# Nanobody variants against a ketosteroid isomerase-like protein

The starting design was a nanobody (VHH) that sat across a helix and a neighboring strand of its target, a ketosteroid isomerase-like protein from Actinomycetes. Nothing here was measured; all structures and outcomes were computed.

Target sequence: MNRATEALFERYHAAWVGHDPDAIAGMHSVGSVFHVHTGQEPAHGREAIRQSAAHVFELVPDLGFEPVSLRVGEDYWVAEWKMTGTTSAGVPVEIDLVDVVSVEDGLVAGKQSYVDGAAMRAAMGG

Starting design: EVQLLESGGGEVQPGGSLRLSCAASGFTFSDYLMSWYRQAPGKQREWVSTILSAGATFYAESVKGRFTISRDNAKNTLYLQMSSLRAEDTAVYYCATQNSGYVFFRTGLGVAYWGQGTLVTVKP

Here is the predicted structure of the unmutated complex.
């Protein structure tokens, strides 16, 4: 039974859907890491994570997520999404991704996001 | 001995509303995610919506904003409130669940139990 982790997943996903960088960062632990695997460096700590999320929302103001699959364990989840939207430059976003998330003490301790790099570069310009 | 029994289907005019119910028995309902799927004649079965045990909801893009999934754990009942119905929503609607683990929303891979379905017909 993984109800606490499911509840965190629900709140965390809602913060991403609501484009709320402060709420996102607040659900990460102080030493948490958010790494989008596109050649970028990981974001370490709450402020860097907040800035990273805010930047994504600036690039894709209508960012959304279509669910593909979900598996929630006791202290992790793995979620596959199709990331959707339109960049501020008018480029359509349709990017497959998977999040691998670790949870400690009711907070996101780490989030590894693996994305279709070719689609990401095409939409975002690299 | 798991049973999922859908009801509430019927015939409706375009723009109308219906509420589907799924009565569940034979398992601890509150521990399971629950989904609605639909199948139009001659088409593949299509994911409609999912509600997790903690209450998070997901919707197919084609129904987002028009359909609302909910559950009443005290009554072991899943609901789908459908509004602004269109001819394209005509289908047999199925209640579904899995006993644990992994779900592919769009294909239903990982669904352990299906109901028998309830027919929704939206007049052309």
């Amino acid at each position: 039974m993984n109800r606490a982790t499911e509840a965190l997943f629900e709140r965390y996903h809602a913060a991403w859907v609501g484009h709320d960088p402060d709420a996102i960062a607040g659900m990460h632990s102080v030493g948490s890491v958010f790494h989008v695997h596109t050649g970028q460096e990981p974001a370490h700590g709450r402020e860097a994570i907040r800035q990273s999320a805010a930047h994504v929302f600036e690039l894709v103001p209508d960012l959304g997520f279509e669910p593909v699959s979900l598996r929630v364990g006791e202290d992790y989840w793995v979620a596959e999404w199709k990331m959707t939207g339109t960049t501020s430059a008018g480029v359509p976003v349709e990017i497959d991704l998977v999040d691998v998330v670790s949870v400690e003490d009711g907070l996101v301790a780490g989030k590894q996001s693996y994305v279709d790099g070719a689609a990401m570069r095409a939409a975002m310009g690299g | 001995e798991v049973q999922l029994l859908e009801s509430g289907g019927g015939e409706v005019q375009p723009g109308g509303s219906l509420r589907l119910s799924c009565a569940a028995s034979g398992f601890t309902f509150s521990d399971y995610l629950m989904s609605w799927y639909r199948q139009a004649p001659g088409k593949q079965r299509e994911w409609v919506s999912t509600i997790l045990s903690a209450g998070a909801t997901f919707y197919a893009e084609s129904v987002k904003g028009r359909f609302t999934i909910s559950r009443d754990n005290a009554k072991n009942t899943l609901y789908l409130q459908m509004s602004s119905l269109r001819a394209e929503d005509t289908a047999v609607y199925y209640c579904a669940t899995q006993n644990s683990g992994y779900v592919f929303f769009r294909t239903g891979l990982g669904v352990a139990y299906w109901g028998q379905g309830t027919l929704v017909t939206v007049k052309p």

Residues are numbered sequentially along each chain, without an antibody numbering scheme. In the binder's CDR2, Leu52 rested against target Phe9 and Leu70, and Phe58 lay among target Phe9, His13, Pro67 and Trp81. CDR3 followed the strand, with backbone hydrogen bonds from Val103 to target Leu70 and from Phe105 to target Val68. Binder Asp31 and Arg106 formed salt bridges with target Arg3 and Glu66, respectively.

Every swap was made in the binder. Each candidate was built on and compared with the current lead, initially the starting design.

## 1. p.Leu52Lys + p.Phe58Gln

Predicted binding was greatly reduced by p.Leu52Lys + p.Phe58Gln, and the candidate was dropped. It could not be placed reliably on the target, so its contacts are unknown. Charged and polar side chains probably suited the hydrophobic surface around target Phe9 poorly, although the two effects could not be separated.

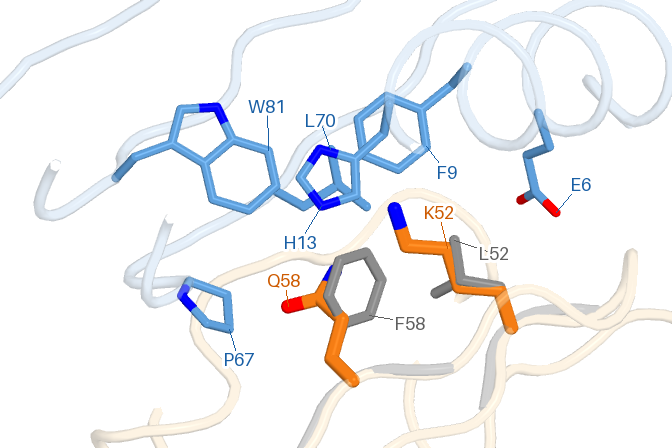
The p.Leu52Lys + p.Phe58Gln candidate is laid onto the earlier pose, with old side chains in gray, new ones in orange and target residues, including Phe9, His13 and Trp81, in blue. Throughout, dashed lines are the polar contacts of just the one model drawn; only those that persist from model to model count as bonds in the text.

## 2. p.Ala56His + p.Phe58Val

The calculation strongly disfavored p.Ala56His + p.Phe58Val, leaving the starting design in place. Again, no dependable pose emerged. Valine may have been too small to replace the aromatic ring, or histidine too bulky where Ala56 had touched target Glu10.

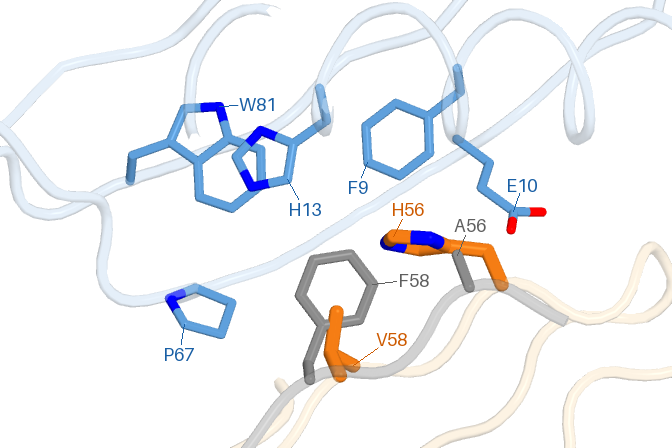
The swaps p.Ala56His + p.Phe58Val are shown with target Phe9, Glu10, His13, Pro67 and Trp81.

## 3. p.Ser53Thr + p.Ala54Gly + p.Ser100Thr

With p.Ser53Thr + p.Ala54Gly + p.Ser100Thr, the modelled interface improved, and this candidate became the current lead. Position 53 lost its hydrogen bond to target Glu6, but the backbones of Gly54 and Gly55 gained hydrogen bonds to target Glu10. Thr100 leaned on target Glu6, whereas serine had made no lasting contact. A closer fit to the acidic helix may explain the gain, which cannot be assigned to one swap.

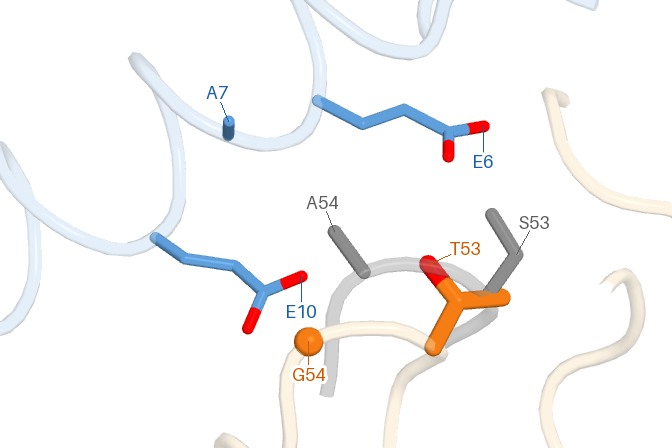
The swaps p.Ser53Thr + p.Ala54Gly appear beside target Glu6, Ala7 and Glu10.

## 4. p.Gly54Ala

The reversion p.Gly54Ala left predicted binding essentially unchanged, and glycine was retained. Alanine made the same backbone hydrogen bond to target Glu10, suggesting that glycine was not essential to the preceding gain. A backbone bond between binder Gly101 and target Val72 disappeared without evident cost.

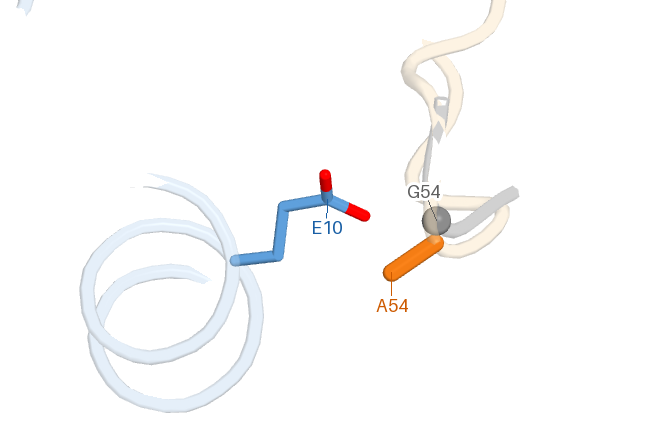
The swap p.Gly54Ala is shown with target Glu10.

## 5. p.Thr100Arg + p.Phe105Ile + p.Arg106Phe

The candidate p.Thr100Arg + p.Phe105Ile + p.Arg106Phe came out behind in the prediction and was set aside. Phe105 had covered target Pro67 through Leu70, but isoleucine reached only Pro67 and lost the backbone bond to Val68. Arg100 gave up the contact with target Glu6. Phe106 removed a positive charge near target Lys82 and met Pro67 and Val68, apparently too little to compensate.

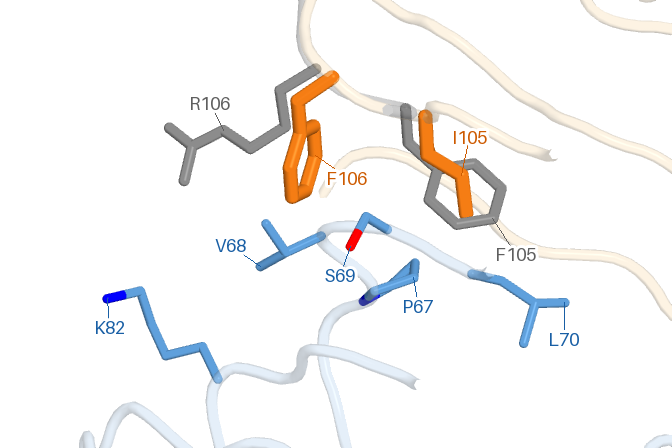
The swaps p.Phe105Ile + p.Arg106Phe are drawn with target Pro67 through Leu70 and Lys82.

## 6. p.Gly101Lys + p.Val111Gly

The modelled interface deteriorated with p.Gly101Lys + p.Val111Gly, and neither swap was kept. Lys101 only grazed the target and lacked glycine's backbone bond to target Val72, while position 111 had no stable contact before or after. Candidate 4 had lost the same bond harmlessly, so the contacts leave the decline unexplained.

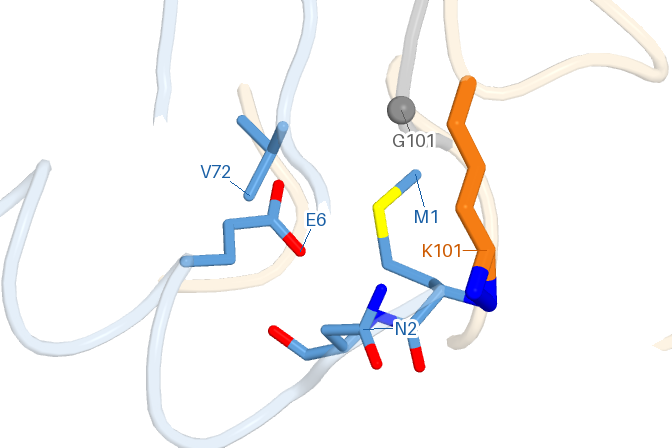
The swap p.Gly101Lys appears with target Met1, Asn2, Glu6 and Val72.

## 7. p.Leu52Asp

The p.Leu52Asp candidate was predicted to bind far worse and was discarded. In the current lead, Leu52 lay against target Phe9 and Glu10; with aspartate, no reliable pose was found. The swap plausibly both removed hydrophobic contact and brought a negative charge up to an acidic helix.

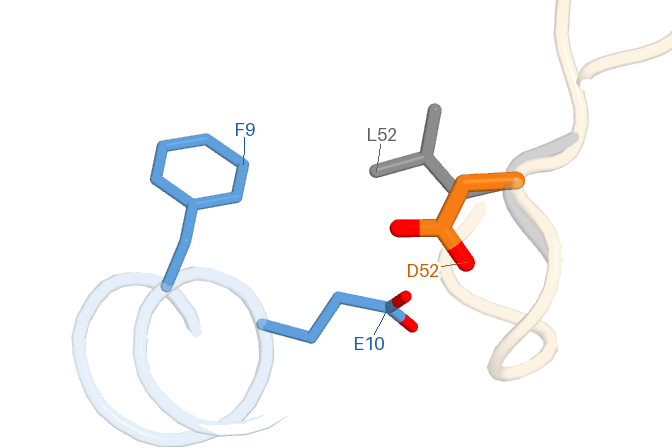
The p.Leu52Asp candidate is laid onto the earlier pose beside target Phe9 and Glu10.

## 8. p.Phe58Trp + p.Gly101Trp + p.Arg106Tyr

The combination p.Phe58Trp + p.Gly101Trp + p.Arg106Tyr came out about level in the prediction and was not adopted. Trp58 kept phenylalanine's neighbors and added a hydrogen bond to target His13, suggesting room for a larger aromatic ring. Tyr106 hydrogen-bonded to target Glu66. Trp101 merely brushed the strand, and the backbone bond to target Val72 passed to Thr100. Gains and losses may have cancelled.

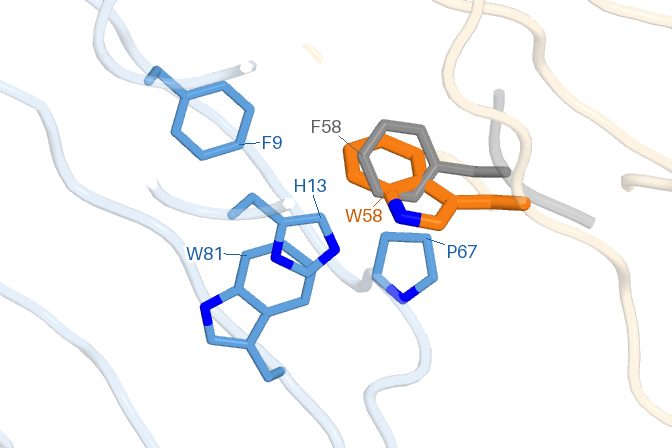
The swap p.Phe58Trp is shown among target Phe9, His13, Pro67 and Trp81.

## 9. p.Val103Ile + p.Phe104Asp

Predicted binding was improved by p.Val103Ile + p.Phe104Asp, and both swaps entered the current lead. Ile103 preserved the backbone bond to target Leu70. Phe104 had rested on target Ser69, whereas aspartate only skimmed Val68 and Ser69. These contacts do not account for the gain.

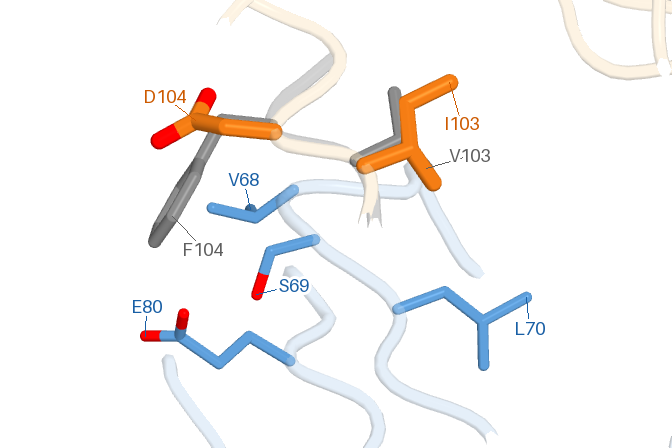
The swaps p.Val103Ile + p.Phe104Asp are drawn with target Val68, Ser69, Leu70 and Glu80.

## 10. p.Leu33Ala

The swap p.Leu33Ala was strongly favored by the calculation and was carried forward. Neither residue at this CDR1 position made steady contact with the target. However, binder Thr100 now nestled against target Glu6, hydrogen-bonded to it and took over the backbone bond to target Val72 from Gly101. The smaller side chain may have acted indirectly, giving CDR3 room to settle.

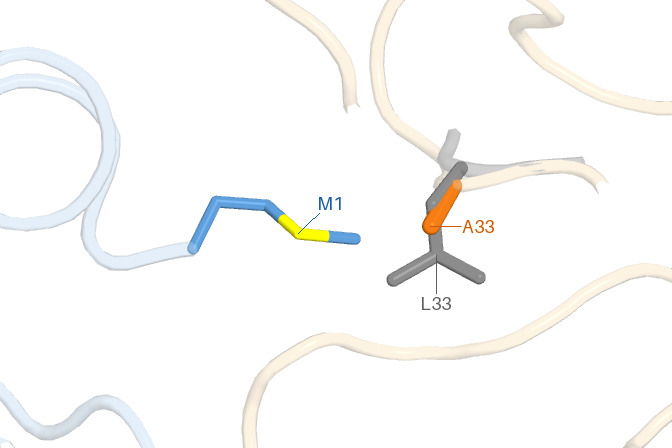
The swap p.Leu33Ala appears with target Met1.

## 11. p.Gly54Ala + p.Ala56Leu

The prediction hardly moved with p.Gly54Ala + p.Ala56Leu, so the current lead stood. Both positions kept their backbone bonds to target Glu10. Leu56 also reached target His13, and binder Thr53 gained hydrogen bonds to Glu10, but these additions brought no net benefit.

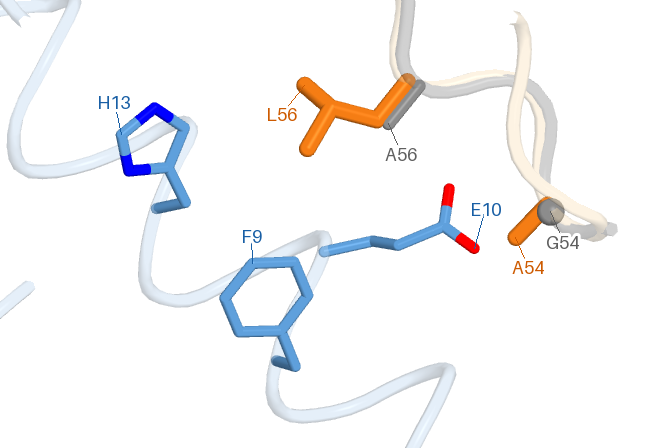
The swaps p.Gly54Ala + p.Ala56Leu are shown beside target Phe9, Glu10 and His13.

## 12. p.Leu52Gln

With p.Leu52Gln, predicted binding was sharply reduced, and leucine stayed. Glutamine still touched target Glu10 but no longer Phe9, and binder Thr100 lost its hold on target Glu6 and Val72. Since a neutral polar residue fared badly, as aspartate had, loss of hydrophobic contact is the likely common cause.

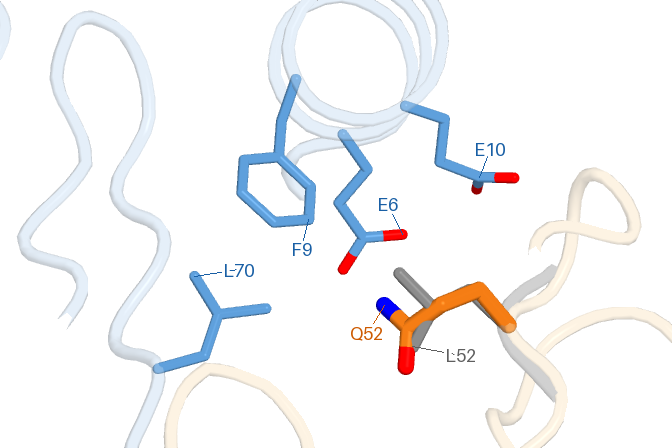
The swap p.Leu52Gln is drawn with target Glu6, Phe9, Glu10 and Leu70.

## 13. p.Tyr32Ile + p.Ile103Val + p.Asp104Thr

The candidate p.Tyr32Ile + p.Ile103Val + p.Asp104Thr fell far behind in the prediction and was rejected. Position 32 still lacked stable contact, 103 kept its backbone bond to target Leu70, and 104 remained peripheral. Elsewhere, binder Gly55 lost its bond to target Glu10, and Thr100 disengaged from target Glu6. Tyr32 may have supported the loops, but its swap was not tested alone.

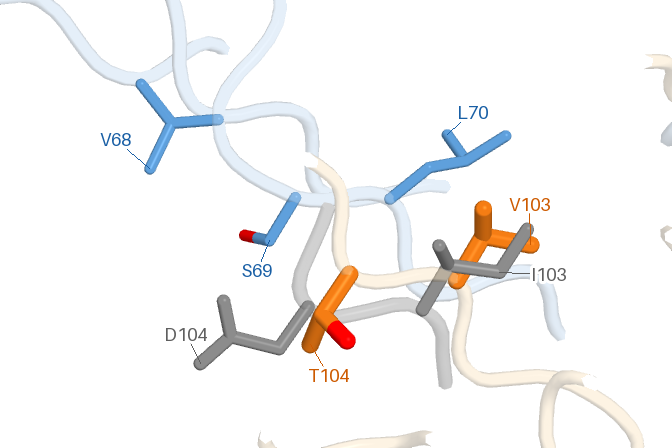
The swaps p.Ile103Val + p.Asp104Thr appear with target Val68, Ser69 and Leu70.

## 14. p.Asn99Val + p.Leu109Glu

The pair p.Asn99Val + p.Leu109Glu was disfavored by the calculation and was not retained. Neither CDR3 position engaged the target steadily before or after. Binder Thr100 nevertheless lost its contacts with target Glu6, and the bond to target Val72 returned to Gly101, consistent with a shift in the loop.

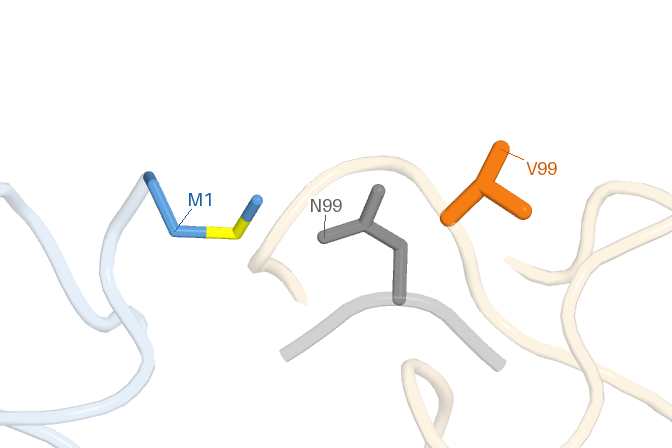
The swap p.Asn99Val is shown with target Met1.

## 15. p.Asp104Asn

Predicted binding was about the same after p.Asp104Asn, and aspartate was kept. Both residues made only glancing contact with target Val68 and Ser69, and the negative charge appeared dispensable.

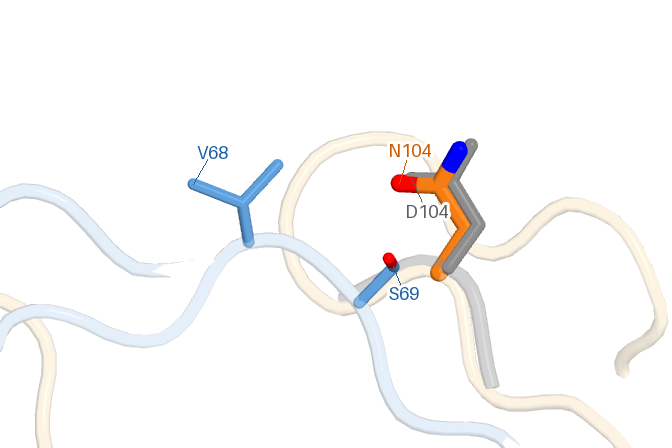
The swap p.Asp104Asn is drawn beside target Val68 and Ser69.

## The resulting design

Candidate 10 was the best overall and was predicted to bind far better than the start, with a confidently modelled interface. It carried p.Leu33Ala + p.Ser53Thr + p.Ala54Gly + p.Ser100Thr + p.Val103Ile + p.Phe104Asp.

Final sequence: EVQLLESGGGEVQPGGSLRLSCAASGFTFSDYAMSWYRQAPGKQREWVSTILTGGATFYAESVKGRFTISRDNAKNTLYLQMSSLRAEDTAVYYCATQNTGYIDFRTGLGVAYWGQGTLVTVKP

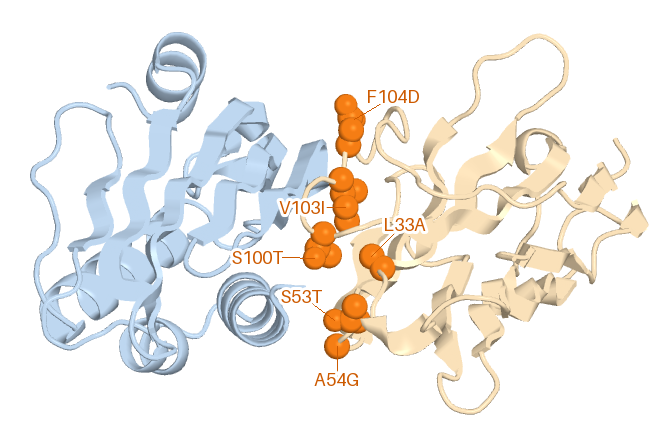
The whole final complex is shown with the target in pale blue, the binder in pale orange and side chains that differ from the start as orange spheres.

## What this target wants from a binder

The predictions favor hydrophobic cover around target Phe9, supplied by leucine at binder position 52 and an aromatic ring at 58. On the helix, they favor backbone hydrogen bonds from binder residues 54 to 56 to target Glu10, and a threonine at 100 that links target Glu6 with Val72 on the strand. Along that strand, the preferred arrangement pairs the backbones of binder Ile103 and Phe105 with target Leu70 and Val68, with Phe105 also covering the surface.

Away from direct contact, the calculation prefers a small alanine to leucine at binder position 33, and it accepts aspartate or asparagine at the peripheral position 104. It argues most clearly against polar or charged residues at 52. More tentatively, because those swaps came in combinations, it disfavors removing the rings at 58 and 105 or making changes that pull Thr100 away from target Glu6.